The target is an antibiotic biosynthesis monooxygenase from Gammaproteobacteria.

Target sequence: MIVIIATMKVKEGSGPEFESVMSELADAVRKDEPGNIQYTINLTSDGDYVILEKYKDQAAVQAHQKATHFKTSFPKLSQHLDGPPKIQFLKEVY

Starting nanobody, numbered sequentially along the chain: QVQLVESGGGLVQPGGSLRLSCAASGFTKGTFMSSWVRQAPGEGFEWVSSIFYAGFKYDGDSAKGRFTTSRDDAKNTLYLQMSNLQPEDTGVYYCATFVFNDDDDFDYSWGQGTQVTVSS

Co-folded model of the target and the binder:
């Protein structure tokens, strides 16, 4: 199992539009990516968005990046970002 | 062990161009994301651009319109084509890569950097 934590700072006022695009992406991930175990959109108390992702293996992560819904959604999301995403990779131990 | 070696830096006049290279070795699987990051003298690190496994690119504000990131998978080499360089682009440029390895493990590696100096 591969766990990804993607932390994203969003421009002031962009939250609702960012959430709308992210929700559509998350729905497509859950529907069309059999190797995805979890794809949830979370908000910290500081107002940052945290995407919690879980995949069966490396091939599932690569399938996510190749997916049409990812390629379509990411340009829409990136315009709302206030800086680059911070990415952490974790190996699930239990 | 993953090794990253940057090259192509140097001294260039304002308005000039440079092509940076980052040669990667020591892995048997693909990459998740590769990035260019820079550090001006006395400053923190600034993210320049990223390229994902499928070739999708995301650029920082300072790079948009002037810099182009590309990748040659056959050579395991990341490139940064820089144009219309200005003195504020002066700094050390690093490549950083998330690499998948065997058994669902991963590595994140930085190179040693290559110096870019924009001065008349």
């Amino acid at each position: 199992m591969i766990v990804i934590i993607a932390t994203m700072k969003v421009k002031e006022g962009s939250g609702p539009e960012f959430e709308s695009v992210m929700s559509e992406l998350a729905d497509a991930v859950r529907k069309d990516e059999p190797g995805n175990i979890q794809y949830t959109i979370n908000l910290t108390s500081d107002g940052d968005y945290v995407i919690l992702e879980k995949y069966k293996d490396q091939a599932a992560v690569q399938a996510h990046q190749k997916a049409t819904h990812f390629k379509t959604s990411f340009p829409k999301l990136s315009q709302h970002l206030d800086g680059p995403p911070k990415i952490q990779f974790l190996k699930e131990v239990y | 062990q993953v090794q990253l070696v940057e090259s192509g830096g140097g001294l260039v006049q304002p308005g000039g161009s440079l092509r940076l290279s980052c040669a990667a070795s020591g892995f048997t699987k693909g990459t998740f994301m590769s990035s260019w990051v820079r550090q001006a003298p006395g400053e923190g690190f600034e993210w320049v651009s990223s390229i994902f496994y499928a070739g999708f690119k995301y650029d920082g504000d300072s790079a948009k319109g002037r810099f182009t990131t590309s990748r040659d998978d056959a050579k395991n080499t990341l490139y940064l084509q820089m144009s219309n360089l200005q003195p504020e682009d002066t700094g050390v440029y690093y490549c950083a890569t998330f690499v998948f390895n065997d058994d669902d493990d991963f590595d994140y590696s930085w190179g040693q950097g290559t110096q870019v100096t924009v001065s008349s």

All structures and effects on binding are computed rather than measured, and may be mistaken.

Problem: What happens when the binder takes G30Q in CDR1, A54S in CDR2 and D103L in CDR3?

Solution: The mutant ranks about the same, so the starting design stays. S54 keeps alanine's contact with target K66 and adds a hydrogen bond to the backbone of Q65. The binder's L103 makes a backbone hydrogen bond to target K91, while its Q30 finds no lasting partner. The added bonds bring no evident benefit.

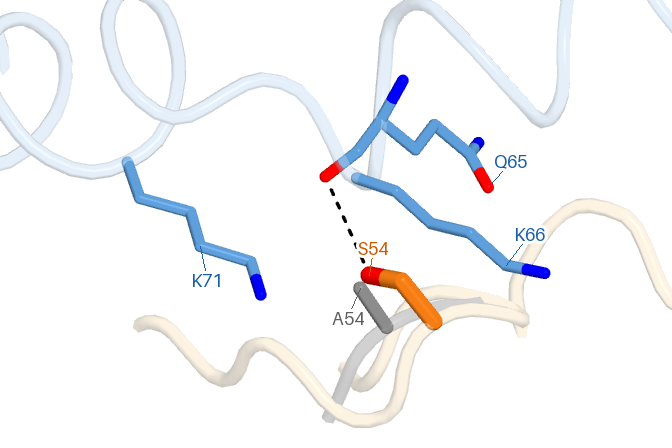
A54S, with the old side chain gray, the new one orange, and target Q65, K66 and K71 blue. In every panel, a dashed line is a polar contact in that particular model; a bond that most other predictions lack is treated as absent in the text.

Problem: How does the binder fare with K29Y in CDR1 plus F100N and D104N in CDR3?

Solution: It ranks worse and cannot be placed reliably on the target. Binder F100 lay against target I2, Q58, V61 and F89, whereas the other two positions only grazed the surface. Putting a small polar amide on that mostly hydrophobic patch is the likeliest cause.

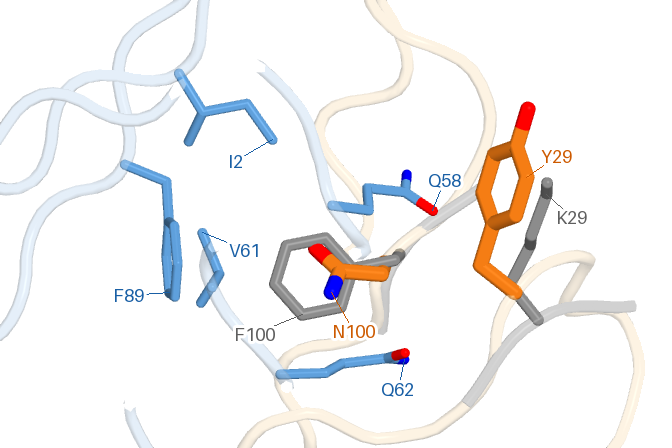
F100N and K29Y, overlaid on the earlier pose, near target I2, Q58, V61 and F89.

Problem: What if F100N comes instead with F32W in CDR1 and A54L in CDR2?

Solution: The combination is predicted to be damaging, and its pose is uncertain. Binder F32 rested on target V61, Q65 and F89, and binder A54 on K66. Larger side chains may crowd both sites, but losing the ring at 100 could be explanation enough.

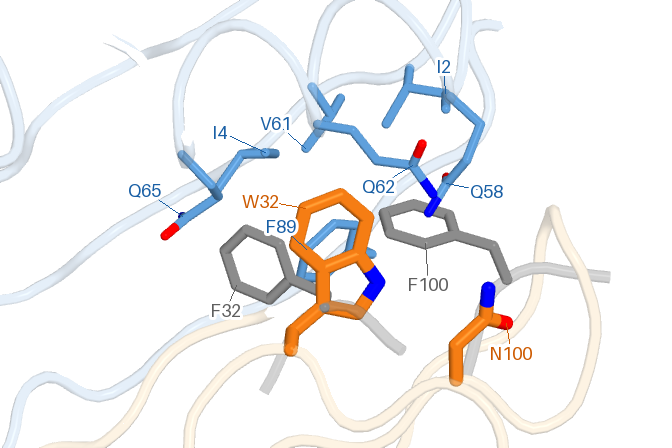
F32W and F100N with target I2, V61, Q65 and F89.

Problem: What comes of F56Y and Y58K in CDR2 together with F98M in CDR3?

Solution: The modelled interface deteriorates, leaving no dependable pose. Binder F56 and Y58 shared target F74, with Y58 also reaching S78, L81 and P85, while binder F98 covered I87 and F89. A charged lysine may suit this largely nonpolar surface poorly, though its effect is not isolated.

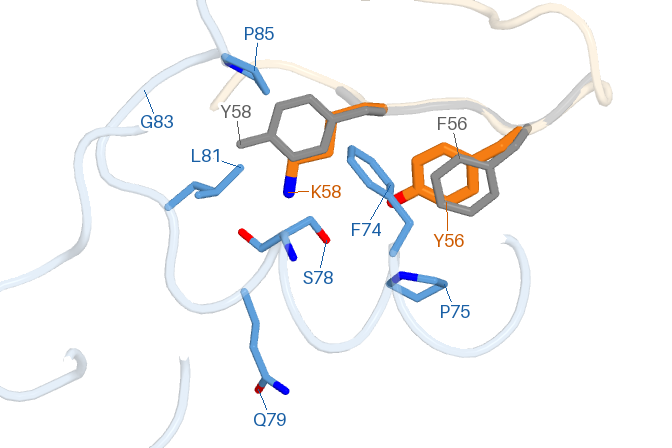
Y58K and F56Y, overlaid on the earlier pose, near target F74, P75, L81 and P85.

Problem: What does the single CDR3 substitution N101I do?

Solution: It is predicted to be tolerated, and the starting design remains the best so far. N101 made a backbone hydrogen bond to target Q58, while isoleucine has no persistent contact. That bond appears to contribute little.

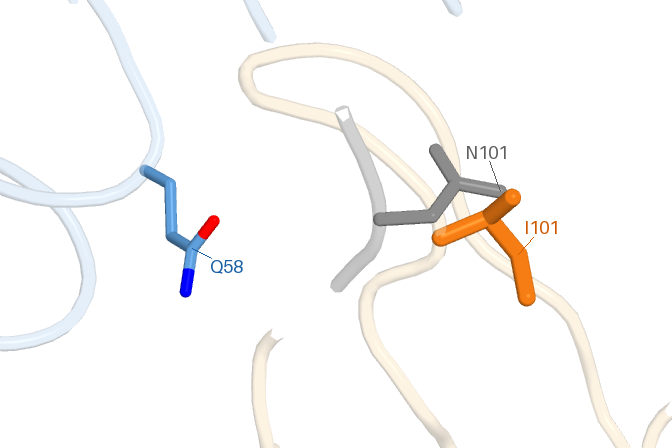
N101I beside target Q58.

Problem: Where does a mutant with F52L and Y58T in CDR2 and N101L in CDR3 rank?

Solution: It ranks worse, with no clear placement on the target. The binder's F52 and Y58 both leaned on target F74, so shrinking them together may uncover that ring. Position 101 is a weaker suspect, having just accepted isoleucine.

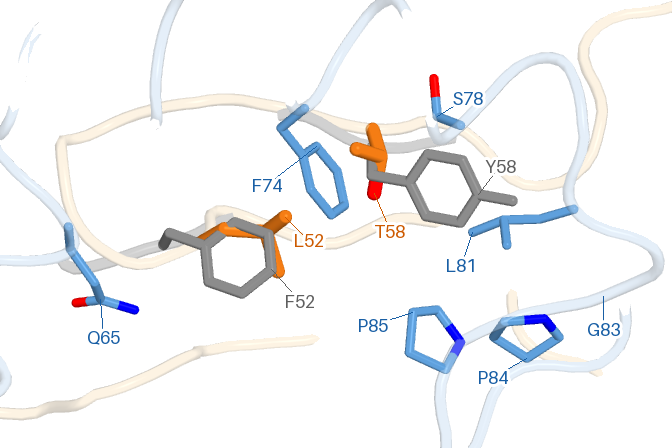
Y58T and F52L, overlaid on the earlier pose, near target Q65, F74, L81 and P85.

Problem: What follows from F32Y in CDR1, F52M in CDR2, and D102G and D104G in CDR3?

Solution: The modelled interface improves, making this the best design so far. Y32 retains the backbone hydrogen bond to target Q65 and newly reaches I4 and I87. Flexible M52 adds target F70 to its neighbours Q65 and F74, and the glycines replace acids that had little contact. Binder K29 and A54 gain backbone hydrogen bonds, although F100 leaves target F89. Wider hydrophobic coverage may explain the gain, but no one substitution can claim it.

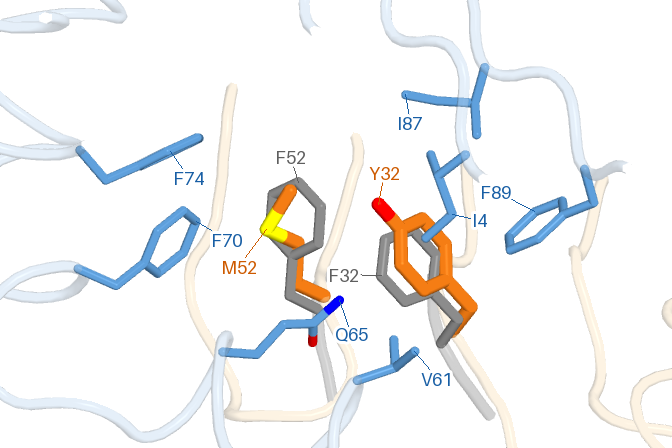
F32Y and F52M with target I4, Q65, F70, F74 and I87.

Problem: How does this design respond to Y53D and Y58I in CDR2 and F100L in CDR3?

Solution: The mutant ranks far worse and its pose is unresolved. Binder Y53 had contacted target Q62 and K66, Y58 had covered target F74 and P85, and F100 had met target Q58 and V61. Replacing all these rings at once, one with an acid, may remove too much packing; the individual effects cannot be separated.

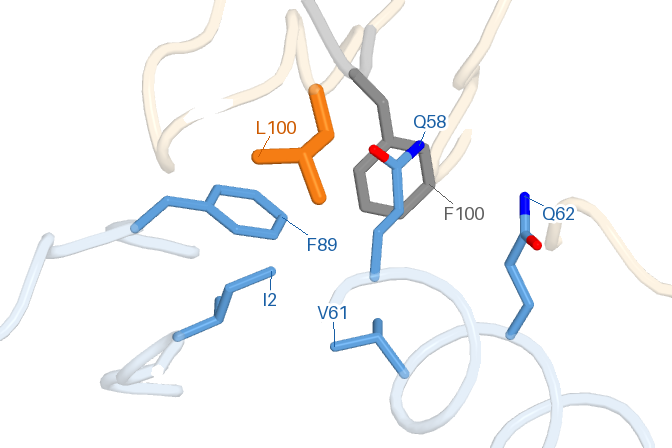
F100L with target I2, Q58, V61 and F89.

Problem: What about K29L in CDR1 with F106Y in CDR3?

Solution: This pair is predicted to be severely damaging, with no trustworthy pose. F106 sat on target I2 and F89, where burying a hydroxyl could be costly. K29 bonded to target Q58 through the backbone, which leucine could also do, so the contacts leave its role unexplained.

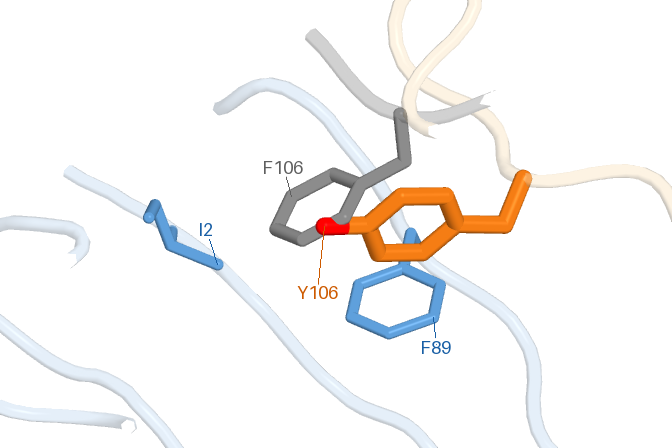
F106Y, overlaid on the earlier pose, near target I2 and F89.

Problem: What is the effect of A54Y alone, in CDR2?

Solution: The modelled interface deteriorates sharply, and the binder has no settled position. A54 nestled against target Q65 and K66, with a backbone hydrogen bond to Q65. The loop probably runs too close to the target here to accommodate a tyrosine ring.

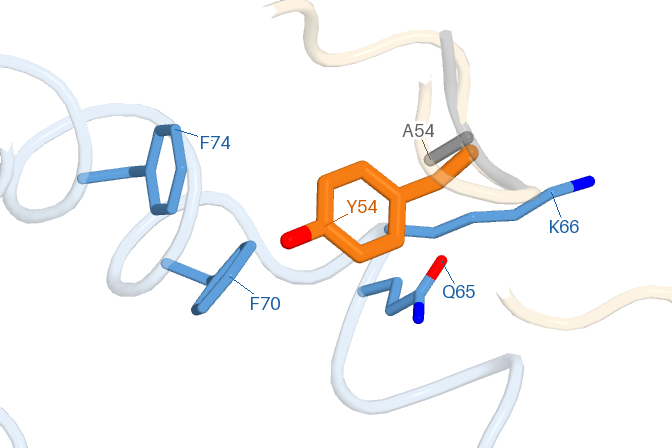
A54Y, overlaid on the earlier pose, near target Q65, K66, F70 and F74.

Problem: How do F100Y and F106L, both in CDR3, affect the design?

Solution: The mutant ranks worse and is set aside. Position 100 shifts from target Q58 and V61 to I2 and F89. The smaller L106 keeps target F89 but loses I2, and binder Y32 loses target I4. The rearrangement seems to cover this hydrophobic patch less well.

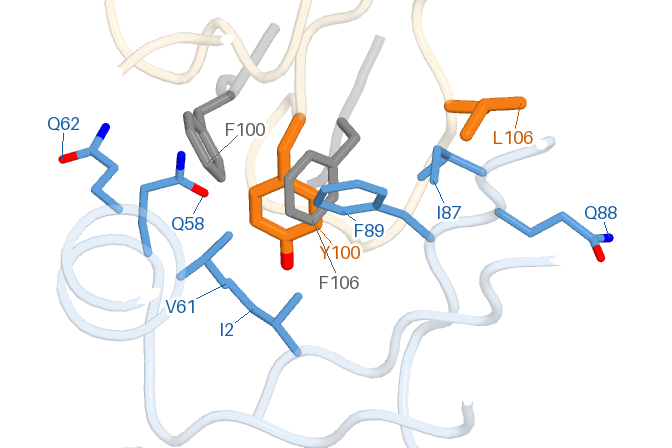
F100Y and F106L with target I2, Q58, V61 and F89.

Problem: What happens when CDR2 takes both Y53G and A54G?

Solution: The pair is predicted to be advantageous and is carried forward. Packing on target Q62, Q65 and K66 and the backbone bonds to Q65 give way to glancing contacts. Meanwhile, binder Y32 takes over from M52 in resting against target Q65. These contacts do not explain the gain, though glycine may let the loop turn with less strain.

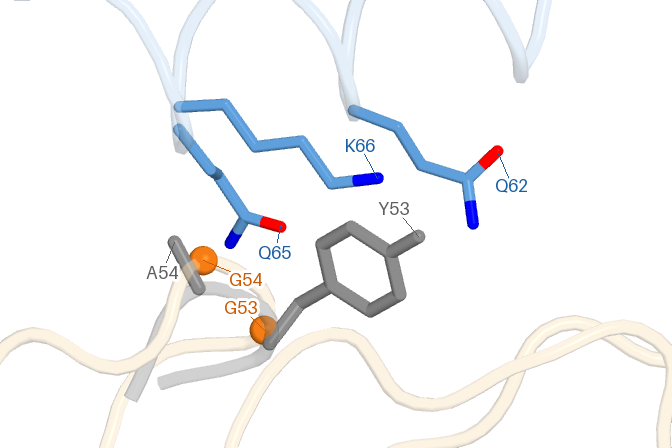
A54G and Y53G with target Q62, Q65 and K66.

Problem: What results from K57I and Y58L in CDR2 with N101L in CDR3?

Solution: This mutant ranks better and becomes the best design so far. L58 keeps target F74, S78 and P85 and trades P84 for L81. Binder I57 only brushes target F74, L101 has no regular partner, and binder K64 approaches the like-charged target K11. Leucine may fit the nonpolar surface better than lysine or the beta-branched threonine and isoleucine, but each came with other substitutions.

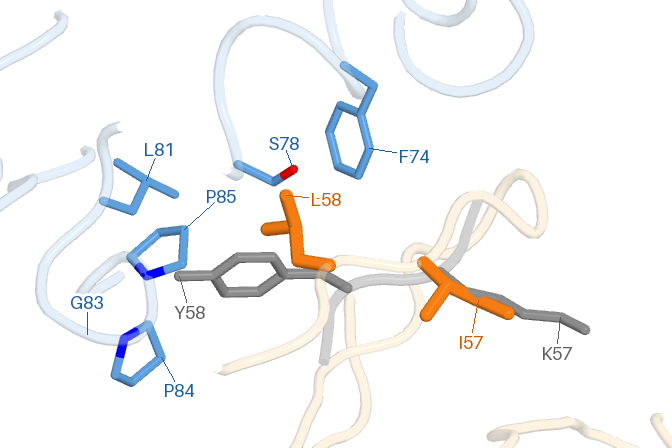
Y58L and K57I with target F74, S78, L81 and P85.

Problem: What does F98L, in CDR3, do by itself?

Solution: The modelled interface improves, and the substitution is kept. Leucine covers target I87 and F89 as phenylalanine did. Elsewhere, binder W47 reaches target L81, F100 reaches target I2, and D59 gains a backbone hydrogen bond to target S78. The binder's K29, Y32 and L58 let go of target Q58, V61 and S78, respectively. A smaller hydrophobic side chain may allow the whole binder to settle differently.

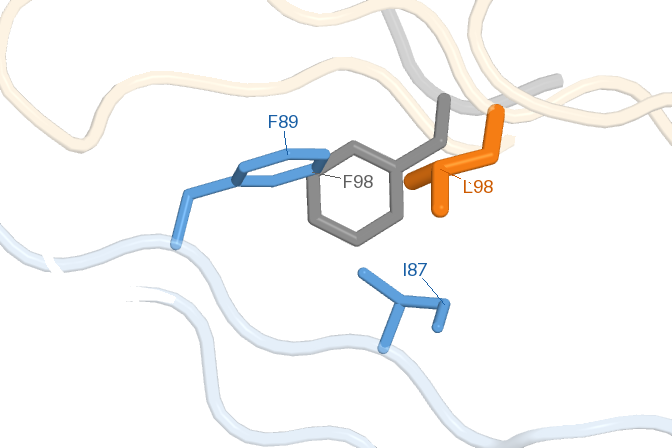
F98L with target I87 and F89.

Problem: How does the design fare with G53Y and G54N in CDR2?

Solution: It ranks far worse, so both glycines stay. Y53 lies against target Q65 but lacks glycine's backbone hydrogen bond to it, and N54 merely skims the surface. Binder L58 regains target S78, but binder Y32, W47 and F56 lose target I4, L81 and K66, respectively. Bulk in this turn seems to disturb packing well beyond it.

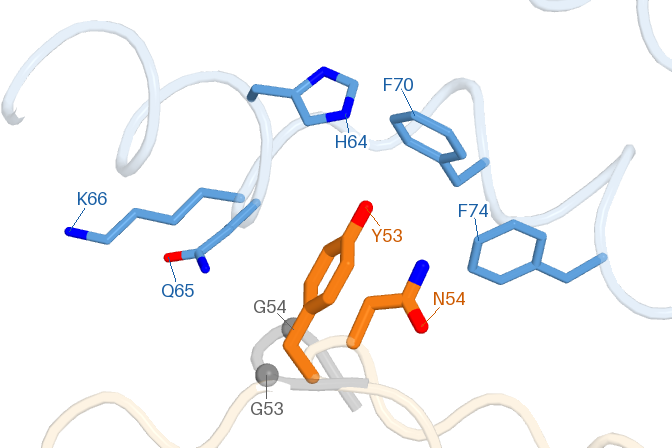
G53Y and G54N with target Q65, K66, F70 and F74.

Problem: What do the CDR2 substitutions I57V and D59Y bring?

Solution: They are predicted to be tolerated, leaving the best design so far unchanged. V57 loses faint contacts with target F74 and S78, and binder Y32 recovers target V61. Y59 keeps the hydrogen bond to target S78, probably because a backbone bond depends little on the side chain.

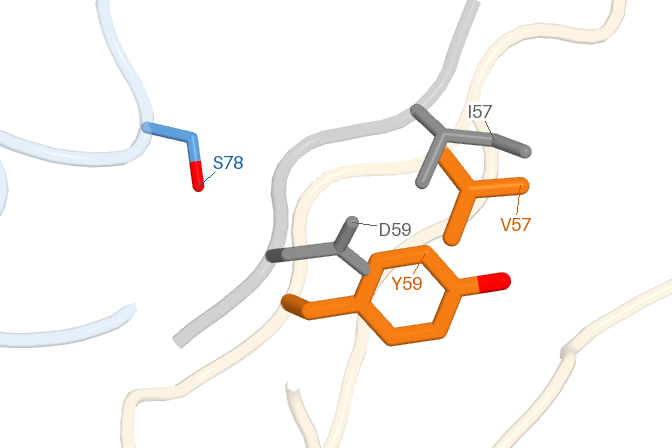
D59Y and I57V near target S78.

Problem: What happens with D103E, F106G and Y108T, all in CDR3?

Solution: The mutant ranks better, and all three are carried forward. Contact with target K91 fades at position 103, as does contact with target F89 at 106, while neither residue at 108 engages the target. With no new contact to account for it, the gain is unexplained.

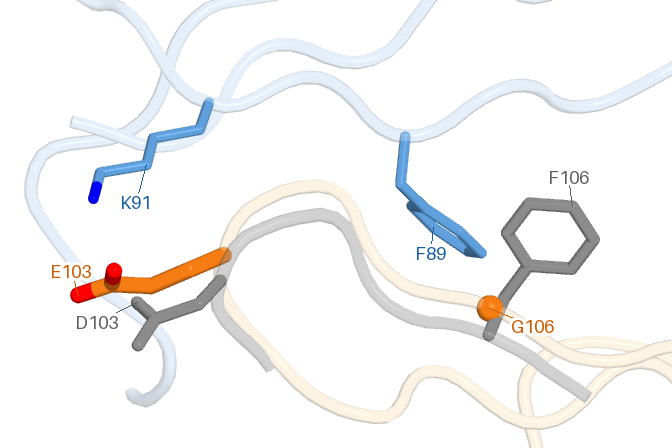
D103E and F106G with target F89 and K91.

Problem: What comes of F56A in CDR2 with F100L in CDR3?

Solution: The pair is predicted to be advantageous and is adopted. A56 gives up target K66 and A67, keeps F70, K71 and F74, and adds P75. L100 retains target I2, Q58 and F89, adding V61 and a backbone hydrogen bond to Q58. Binder M52 gains target F70, and E103 lies against target M1 and bonds to its backbone, though binder M33 loses P85. Smaller nonpolar side chains may permit a closer fit. The earlier setback involving F100L therefore probably reflects its companions or its surroundings in that design.

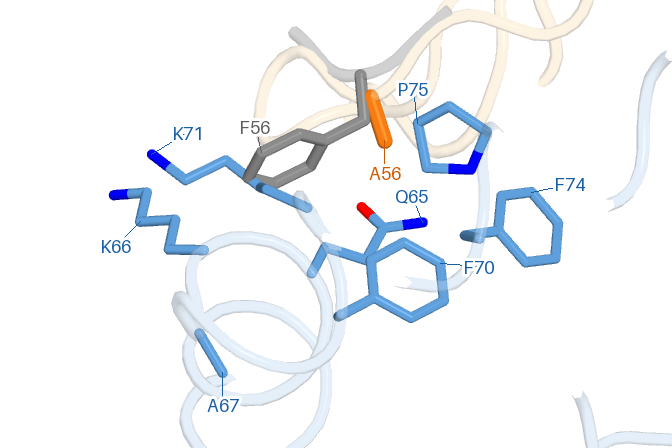
F56A with target K66, F70, K71, F74 and P75.

This last mutant is the best overall, ranking far better than the start, and its interface is predicted with confidence. It carries F32Y, F52M, Y53G, A54G, F56A, K57I, Y58L, F98L, F100L, N101L, D102G, D103E, D104G, F106G and Y108T.

Final sequence: QVQLVESGGGLVQPGGSLRLSCAASGFTKGTYMSSWVRQAPGEGFEWVSSIMGGGAILDGDSAKGRFTTSRDDAKNTLYLQMSNLQPEDTGVYYCATLVLLGEGDGDTSWGQGTQVTVSS

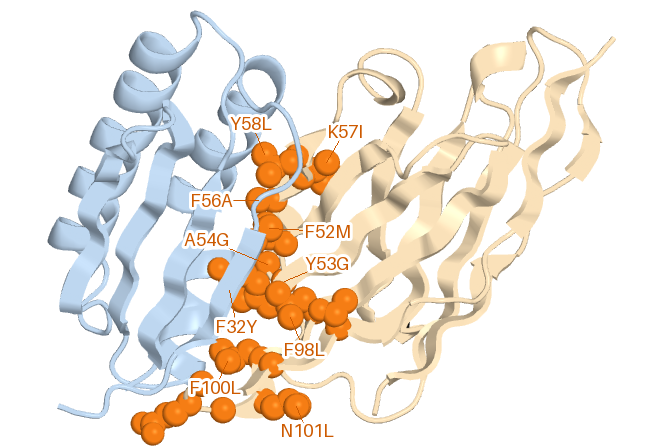
The whole final complex, with the target pale blue, the binder pale orange and side chains that differ from the start as orange spheres.

The predictions favor a binder that covers two hydrophobic areas of the target. One, formed by I2, I4, V61, I87 and F89, takes tyrosine at binder position 32 and leucines at 98 and 100. The other, around target F70, F74, P75, L81 and P85, takes methionine at 52, alanine at 56 and leucine at 58, with framework W47 alongside on target G83 and P84. Only F98L shows its benefit in isolation; the other preferences come from combinations.

Backbone hydrogen bonds complete the modelled fit, linking binder Y32 and G53 to target Q65, D59 to target S78, L100 to target Q58, and G104 to target L90. Acidic side chains also find partners, with binder D61 forming a salt bridge to target K11 and binder E103 bonding to target M1.

The predictions favor keeping positions 53 and 54 very small, and above all avoiding a bulky ring at 54. Less certainly, they disfavor polar or charged replacements at 58 and 100. Compact nonpolar side chains often rank better here than aromatic ones, and an extra contact does not by itself mean stronger predicted binding.